# Side-chain swaps in a nanobody against a DUF3168 protein

The target is a DUF3168 domain-containing protein from Reyranella sp.

Target sequence: MAEFVPNQLTVRERALAALEQVIRTQPVGDYGFAWDLVVRAPLRDWAYRKQRSLGIFDGRETKRDLHMVRECSLTVALEIKLVVQSSAQPSSEMNAYFGAVQRRLAEDPTLGGLVIDLVETSNDSDVEDENQRHVAGVILYTMKYRHSIKDPRRIV

Starting nanobody, numbered sequentially rather than by an antibody scheme: QVQLQESGGGLVQAGGSLRLSCAASGSSISGYIAGWYRQAPGKEREFVAAISSRGNTNYADSVKGRFTISRDNAKNTVYLQMNSLKPEDTAVYYCAVFDWRRDFEFYWGQGTQVTVSS

Predicted complex (target, then binder):
Amino acid sequence: MAEFVPNQLTVRERALAALEQVIRTQPVGDYGFAWDLVVRAPLRDWAYRKQRSLGIFDGRETKRDLHMVRECSLTVALEIKLVVQSSAQPSSEMNAYFGAVQRRLAEDPTLGGLVIDLVETSNDSDVEDENQRHVAGVILYTMKYRHSIKDPRRIV
Amino acid sequence: QVQLQESGGGLVQAGGSLRLSCAASGSSISGYIAGWYRQAPGKEREFVAAISSRGNTNYADSVKGRFTISRDNAKNTVYLQMNSLKPEDTAVYYCAVFDWRRDFEFYWGQGTQVTVSS
């Protein structure tokens, strides 16, 4: 099967792919860890076979038209799933991974100029299974980007 | 299935205050991230404030220090206290909740109008 060509993708899809790549490729020397798994829109029960996994979910999008330009605000959720070691404080460990994501995305919130900005709106966490020490967290971002009304693949 | 209904909007003079309420029904929102968004005519819907299930809050820069989000899980309700209102705060204000644990869905209210006259 031929892989799709990136320059045929919408700006939205190129931005989400860039976001995934930025998270997946964080320098281990600077961050002290690598994600065991980074995936887009995973199916249920996707994460707890790995110590630290991150899922990217695109959510609701609102749009406005400015002449021939469509400006879009897309909600993106980054879910983090951890298997926390028996001696660790779950919320402290999750907060450390939140900080790593926040720092990584702050390095270039324009994703190489694909988007106008990427701004955190909230985060939250919860224990999913105390016995297995499964902890989940989420960080919500608003991703603002633009494309031509005539062609969603064209950055304007 | 959660349903959200905003209230507390209206006309207020600049410098005044309003308190918006968002009553949830159909299911509890205590485990959800809740937030307020607003949309002025001809503009995109923009983030105003959010509160996590654990009570952590975040605000848009344009409202920091003037607006306070809170929640009362016993009443299944989210609030937005808006002080020192400016004409640029005029918008329809929408309550939203996000169930990140189950379906990754946003649920929205129908909105309440806030108009700040100069």

All structures and outcomes here are computed predictions, and none has been checked by experiment.

## 1. Y32F

The first variant carries Y32F, in the nanobody's CDR1, and ranks higher than the starting design. The swap removes a hydroxyl group and keeps the aromatic ring. Neither tyrosine nor phenylalanine makes steady contact with the target, so the contacts do not explain the gain. This variant becomes the current lead, and F32 is carried forward.

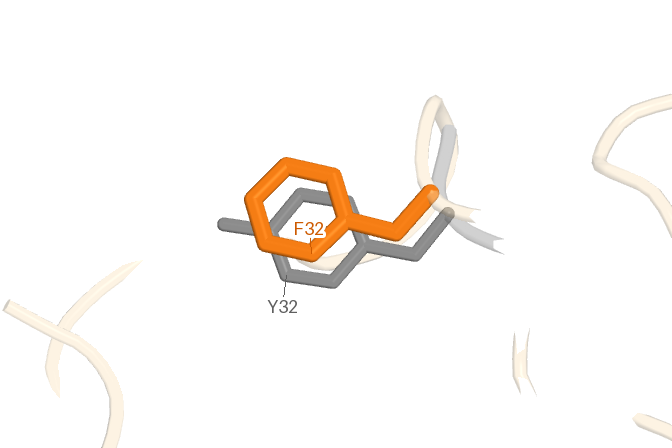
Y32F, with no target residue near enough to draw; in the close-ups the old side chain is gray, the new one orange and the target's residues blue. Only one of the repeated predictions is pictured each time, with dashes for its possible hydrogen bonds; a bond that most other predictions lack is treated as absent in the text.

## 2. F104K

With F104K in CDR3, the variant ranks about level with the current lead. The phenylalanine lies against F57, A77 and E79 on the target's strands, a patch that combines nonpolar surface with an acid. Lysine keeps the contact with F57 and forms a salt bridge to E79, but no longer reaches A77. Elsewhere, nanobody N58 loses its hydrogen bond to the backbone of target E120. The new charge pair may roughly offset these losses, and the lead keeps F104.

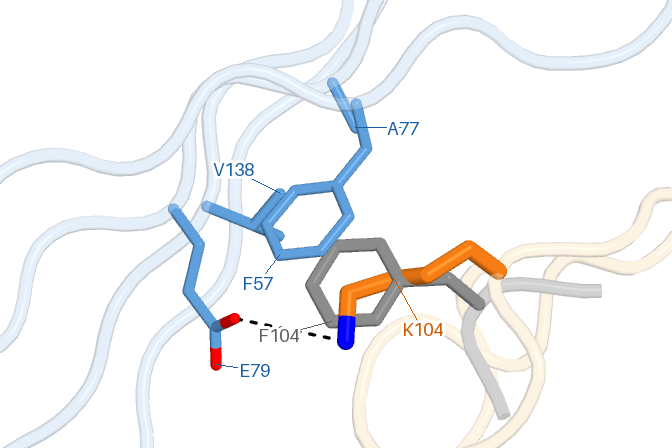
F104K beside target F57, A77, E79 and V138.

## 3. F106V

F106V, also in CDR3, is predicted to weaken binding. In the lead, the phenylalanine ring rests on target T75, whereas the valine variant cannot be placed on the target with confidence. Valine is still hydrophobic but much shorter, so it probably gives up the ring's packing and offers no other interaction in return. The swap is dropped.

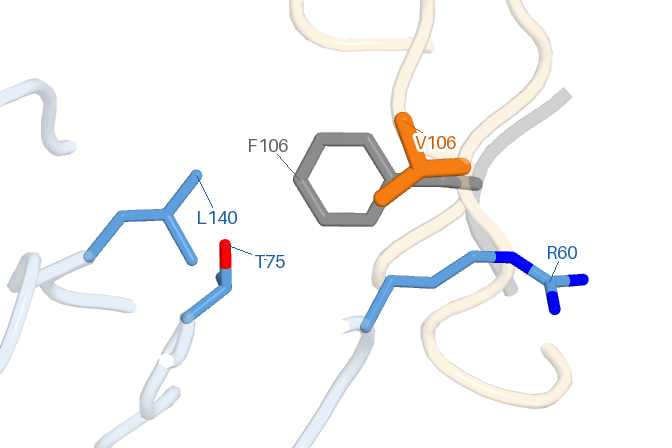
F106V with target R60, T75 and L140.

## 4. S52Y and R101K

This variant combines S52Y in CDR2 with R101K in CDR3, and it is far inferior by the score. In the lead, the small S52 sits against target D124, while R101 packs against the target's acidic D126 and E128 and forms salt bridges with them. The variant yields no reliable bound model. Tyrosine could crowd D124, and lysine keeps the positive charge but changes its reach and geometry. Because the swaps come together, the loss cannot be assigned to either, and neither is kept.

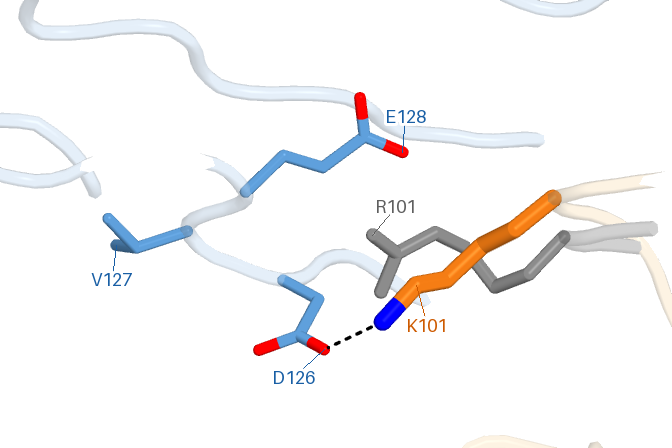
R101K near target D126, V127 and E128.

## 5. R101Y

R101Y ranks far lower than the current lead. The arginine's salt bridges to target D126 and E128 depend on a positive charge that tyrosine lacks, and the prediction no longer settles on a trustworthy complex. A rigid, neutral ring is probably a poor partner for this acidic stretch. The lead retains R101.

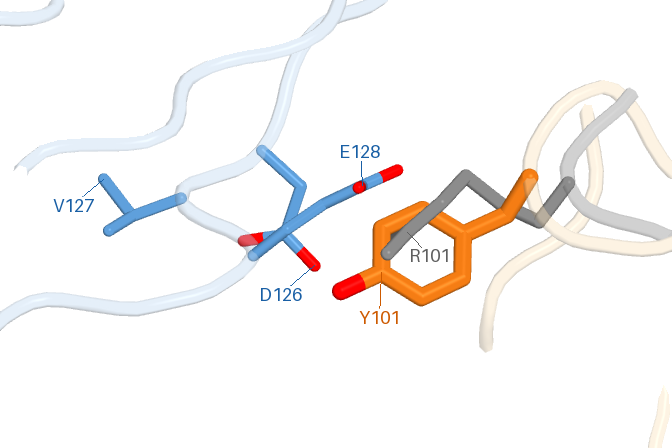
R101Y alongside target D126, V127 and E128.

## 6. S52N and F104R

Together, S52N in CDR2 and F104R in CDR3 are predicted to strengthen binding. Asparagine preserves the serine's contact with target D124 and adds a hydrogen bond to the backbone of target N123. Arginine gives up the ring's contact with target A77, but still packs against F57 and E79 and adds a salt bridge to E79.

Both changes make chemical sense: a small amide can pair with exposed strand backbone, and arginine offers a flat packing surface as well as a charge. Lysine also reaches E79 in variant 2 without a gain, so a salt bridge there does not guarantee improvement. The credit belongs to the pair of swaps, and both enter the current lead.

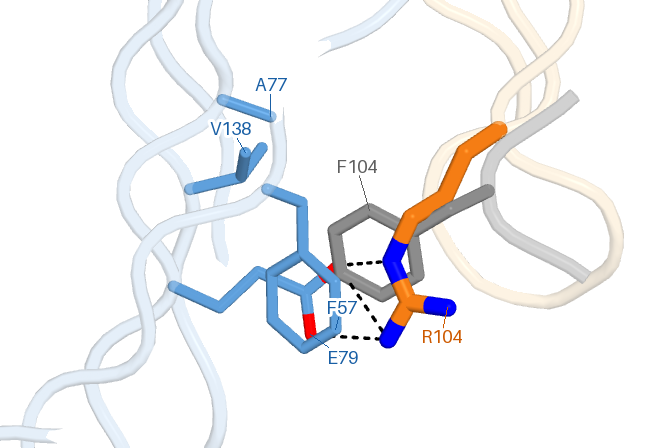
F104R with target F57, A77, E79 and V138.

## 7. F98H and R104L

The CDR3 swaps F98H and R104L, made together, are predicted to be very harmful. In the lead, F98 covers the nonpolar A77 and L140 of the target, and R104 touches target F57 and pairs with E79. The variant's position on the target is uncertain. Histidine brings polar atoms to a hydrophobic patch, while leucine cannot form the salt bridge. Either or both could be responsible, and the lead is unchanged.

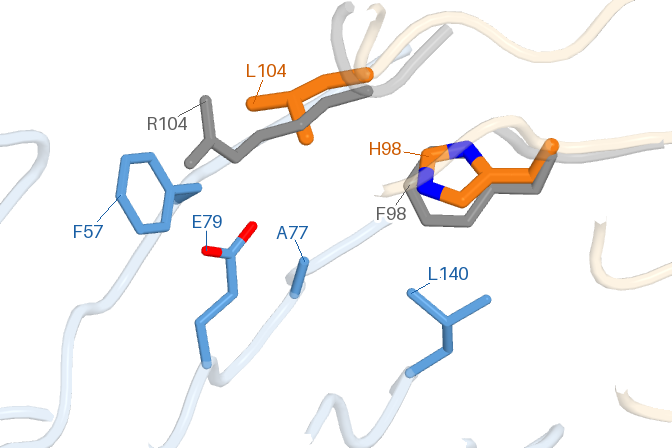
R104L and F98H laid onto the earlier design's pose, with target F57, A77, E79 and L140.

## 8. I33W

Making I33W in CDR1 gives a variant that ranks much lower. The isoleucine fits against S122, D124 and L140 on the target's strands. With tryptophan, no dependable binding arrangement emerges. The likely reason is size, since a space that suits a compact, branched side chain may have no room for an indole. I33 stays.

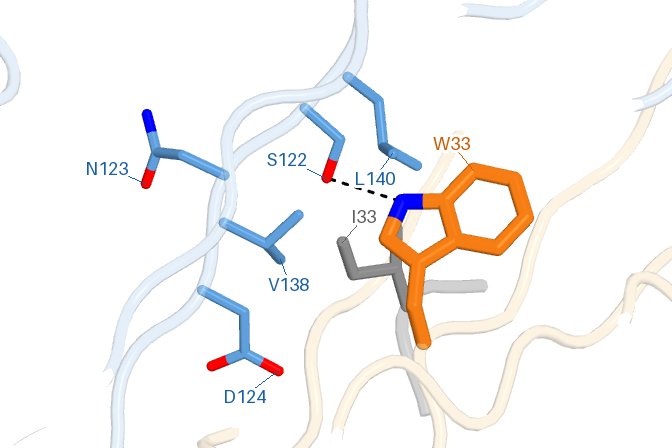
I33W among target S122, N123, D124, V138 and L140.

## 9. F106D

The variant with F106D in CDR3 is superior by the score. Phenylalanine packs against target T75, whereas aspartate contacts target R60 and forms a salt bridge with it. The position has changed partners.

The comparison with valine in variant 3 is instructive. Both replacements are small, but only aspartate can pair with the nearby arginine, which suggests that the ring can be spared if another interaction takes its place. D106 joins the current lead.

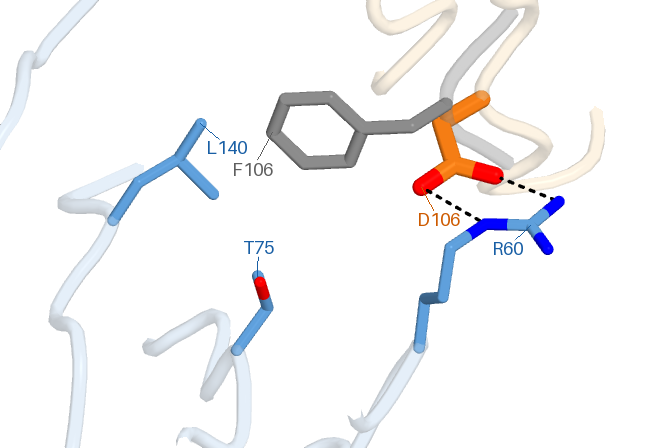
F106D with target R60, T75 and L140.

## 10. W100N

W100N, in CDR3, is predicted to weaken binding sharply. The tryptophan spreads over two stretches of target strand, D124 to D126 and A136 to V138. The asparagine variant has no confidently modelled complex. Glycine and alanine leave room for a broad ring to lie close to the target's backbone, and a small polar side chain presumably leaves that surface uncovered. The lead keeps W100.

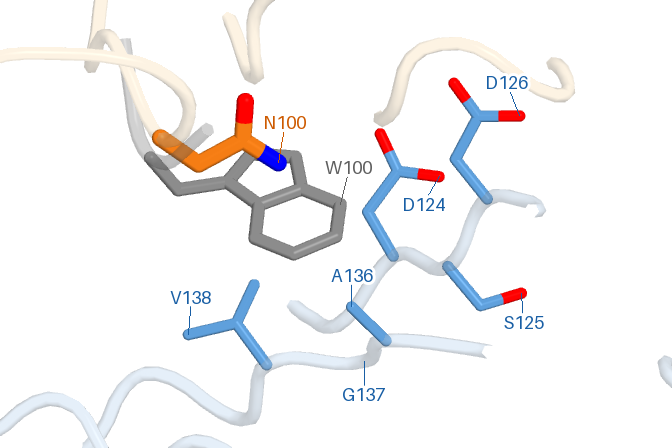
W100N laid onto the earlier design's pose, with target D124 to D126 and A136 to V138.

## 11. R101Q

By the score, R101Q is greatly inferior to the current lead. At this stage the CDR3 arginine packs against target D126 and forms a salt bridge with it. Glutamine still reaches D126, but only through a neutral hydrogen bond. Other contacts slip too: nanobody N58 loses its hydrogen bond to the backbone of target T121, and nanobody W100 no longer touches D126.

Taken with the tyrosine result, this suggests that position 101 needs a positive charge and that hydrogen bonding alone is insufficient. The swap is discarded.

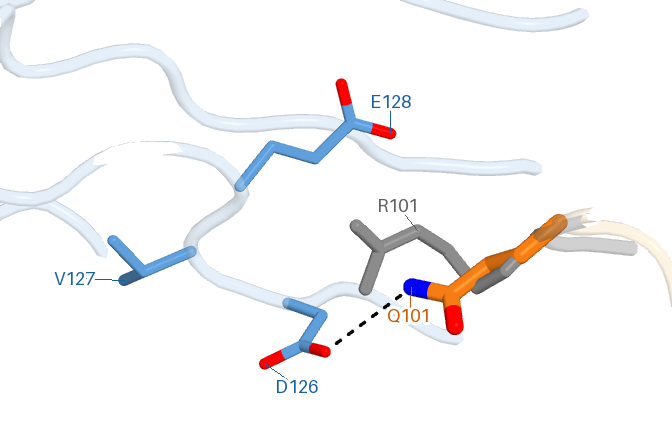
R101Q next to target D126, V127 and E128.

## 12. S53P

S53P in CDR2 is predicted to be strongly harmful. The serine hydrogen-bonds to target D124 through both its backbone and its side chain. Proline has neither a backbone NH nor a hydroxyl, and it restricts the shape of the loop. These differences could explain why the variant cannot be positioned reliably on the target. S53 remains.

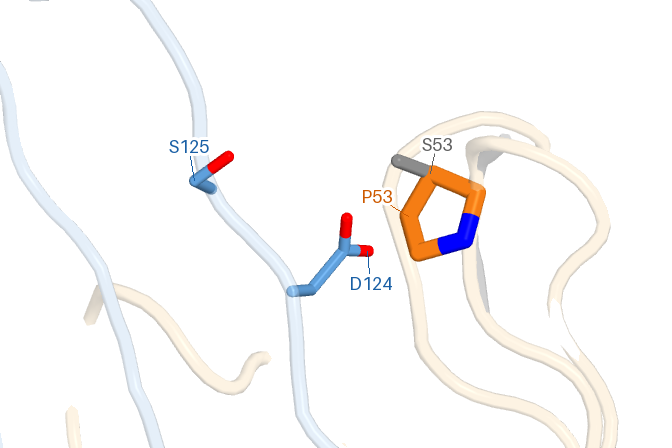
S53P laid onto the earlier design's pose, beside target D124 and S125.

## 13. D106W

D106W leaves the ranking essentially unchanged. The aspartate's salt bridge to target R60 disappears, and the tryptophan instead packs against target T75 and L140. This CDR3 position therefore appears to have two comparable solutions: an acid that pairs with R60, or a large ring that covers the neighbouring uncharged surface. Phenylalanine may be a less complete version of the second solution, while valine supplies neither. The current lead keeps D106.

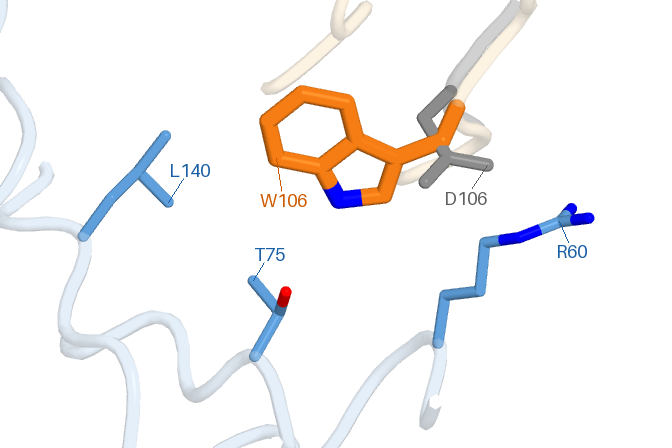
D106W with target R60, T75 and L140.

## 14. F98I and R101K

Combining F98I and R101K in CDR3 is predicted to be harmless, though it brings no clear gain. Isoleucine touches target L140, as phenylalanine does in the current lead. Lysine reproduces the arginine's packing and salt bridge with target D126. Each swap conserves the relevant chemistry, hydrophobic at 98 and positive at 101.

The tolerance of lysine here makes S52Y the likelier cause of the loss in variant 4, although the surrounding sequence differs. Neither swap is adopted from this variant.

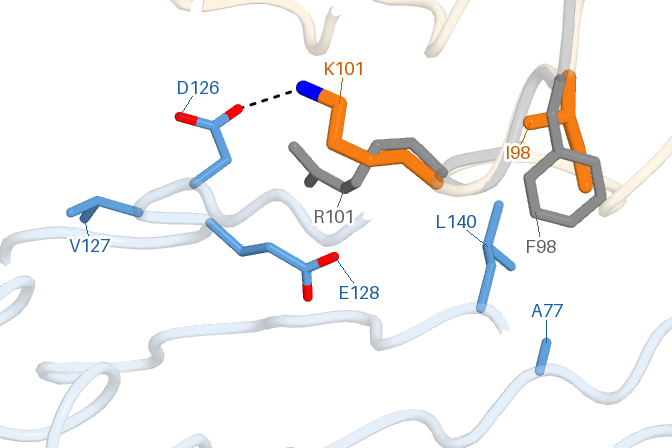
R101K and F98I with target A77, D126, V127, E128 and L140.

## 15. R54Y and F98H

The variant pairing R54Y in CDR2 with F98H in CDR3 ranks far below the current lead. In the lead, R54 hydrogen-bonds to the backbone of target S125, and F98 rests on target L140. After the swaps, the modelled complex is too uncertain to interpret.

F98H now appears in two heavily penalized variants, which casts suspicion on a polar ring beside L140. It is never tried alone, however, and losing the arginine could also matter. Both swaps are set aside.

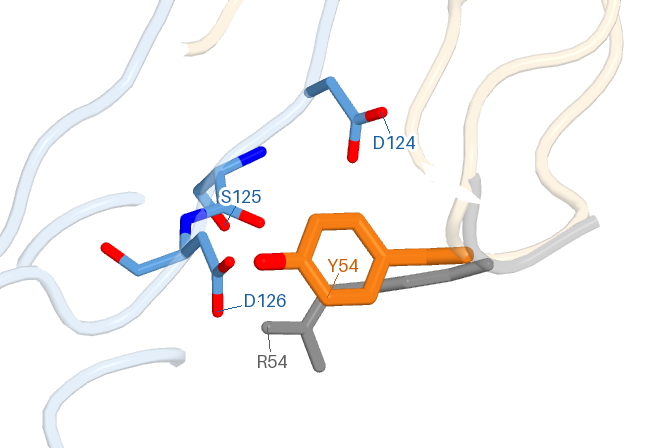
R54Y laid onto the earlier design's pose, near target D124, S125 and D126.

## 16. N52D

A large weakening of binding is predicted for N52D in CDR2. The asparagine lies against target D124 and hydrogen-bonds to the backbone of target N123, while the aspartate variant gives no credible docked structure. The two side chains are nearly identical in size, so the cause is probably chemical. Aspartate loses the amide's ability to donate a hydrogen bond and puts a negative charge beside D124. The lead retains N52.

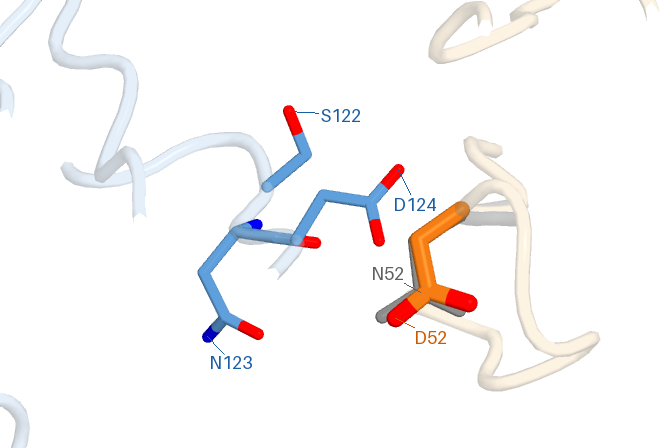
N52D with target S122, N123 and D124.

## 17. S53K

With S53K in CDR2, the design ranks lower. Lysine keeps the backbone hydrogen bond to target D124 and replaces the serine's side-chain hydrogen bond with a salt bridge. It also packs against target D124 and D126 and hydrogen-bonds to the backbone of target S125.

These contacts look favorable and do not account for the decline. One possibility is that immobilizing a long, charged side chain and stripping away its water costs more than it returns. S53 is kept.

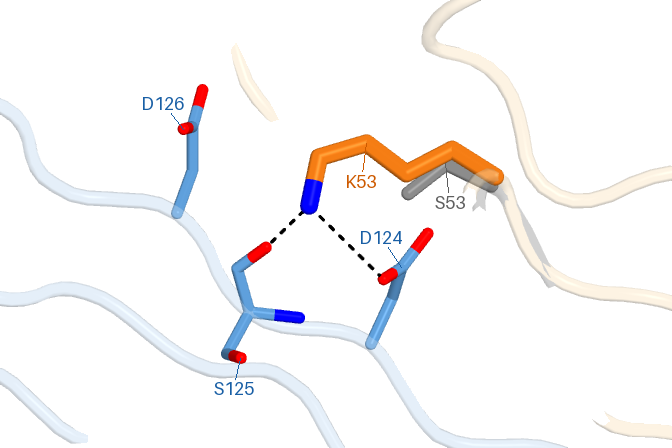
S53K beside target D124, S125 and D126.

## 18. R101K and D103T

R101K and D103T, both in CDR3, are jointly predicted to be helpful. Lysine maintains the arginine's packing and salt bridge with target D126. Position 103 has no steady contact with the target as either aspartate or threonine, but nanobody W100 gains a hydrogen bond to target D124.

Removing an acid from a loop that faces an acidic surface could ease repulsion, or the loop may settle a little differently. Neither swap is tested alone, so the gain belongs to the combination. Both are carried forward.

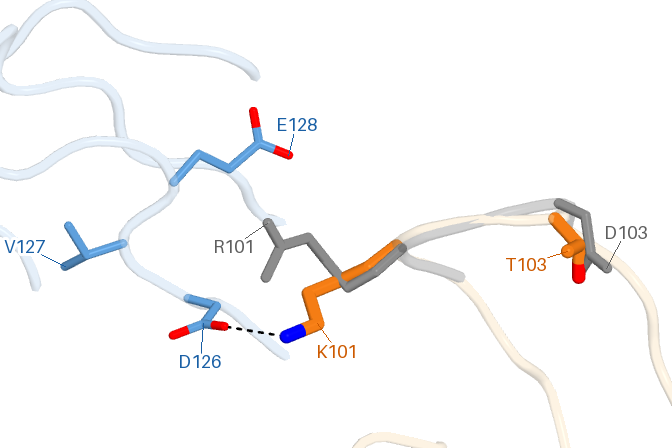
R101K and D103T with target D126, V127 and E128.

## The best design and what the target favors

Variant 18 is the best design overall. It carries Y32F, S52N, R101K, D103T, F104R and F106D, ranks far higher than the starting nanobody, and has a confidently predicted interface.

Final sequence: QVQLQESGGGLVQAGGSLRLSCAASGSSISGFIAGWYRQAPGKEREFVAAINSRGNTNYADSVKGRFTISRDNAKNTVYLQMNSLKPEDTAVYYCAVFDWKRTREDYWGQGTQVTVSS

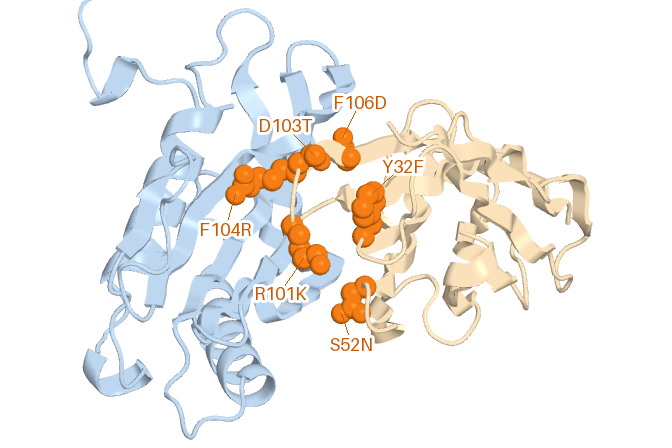
The final complex, with the target pale blue, the nanobody pale orange and the side chains that differ from the start shown as orange spheres.

The predictions favor a binder that covers the target's strands with well-fitted nonpolar side chains and matches the charges around them. In the nanobody, that means a broad tryptophan at 100 over target D124 to D126 and A136 to V138, a compact isoleucine at 33, and a hydrophobic residue at 98, phenylalanine or isoleucine, against target L140.

Nanobody position 101 favors lysine or arginine for target D126. Arginine at 104 suits target F57 and E79, although its benefit is seen only together with N52. Position 106 does comparably well with aspartate for target R60 or tryptophan for target T75 and L140. In CDR2, the models favor small, neutral hydrogen-bonding residues at 52 and 53, beside target N123 and D124, with nanobody R54 and N58 bonding to the target's backbone. Framework residues E44, F47 and W108 also contact the target, but their importance is untested.

The predictions argue against tryptophan at nanobody position 33, an acid at 52, proline or lysine at 53, a small polar residue at 100, a neutral residue at 101 and valine at 106. Tyrosine at 52 or 54, histidine at 98 and leucine at 104 are suspect, but each appears only alongside another swap.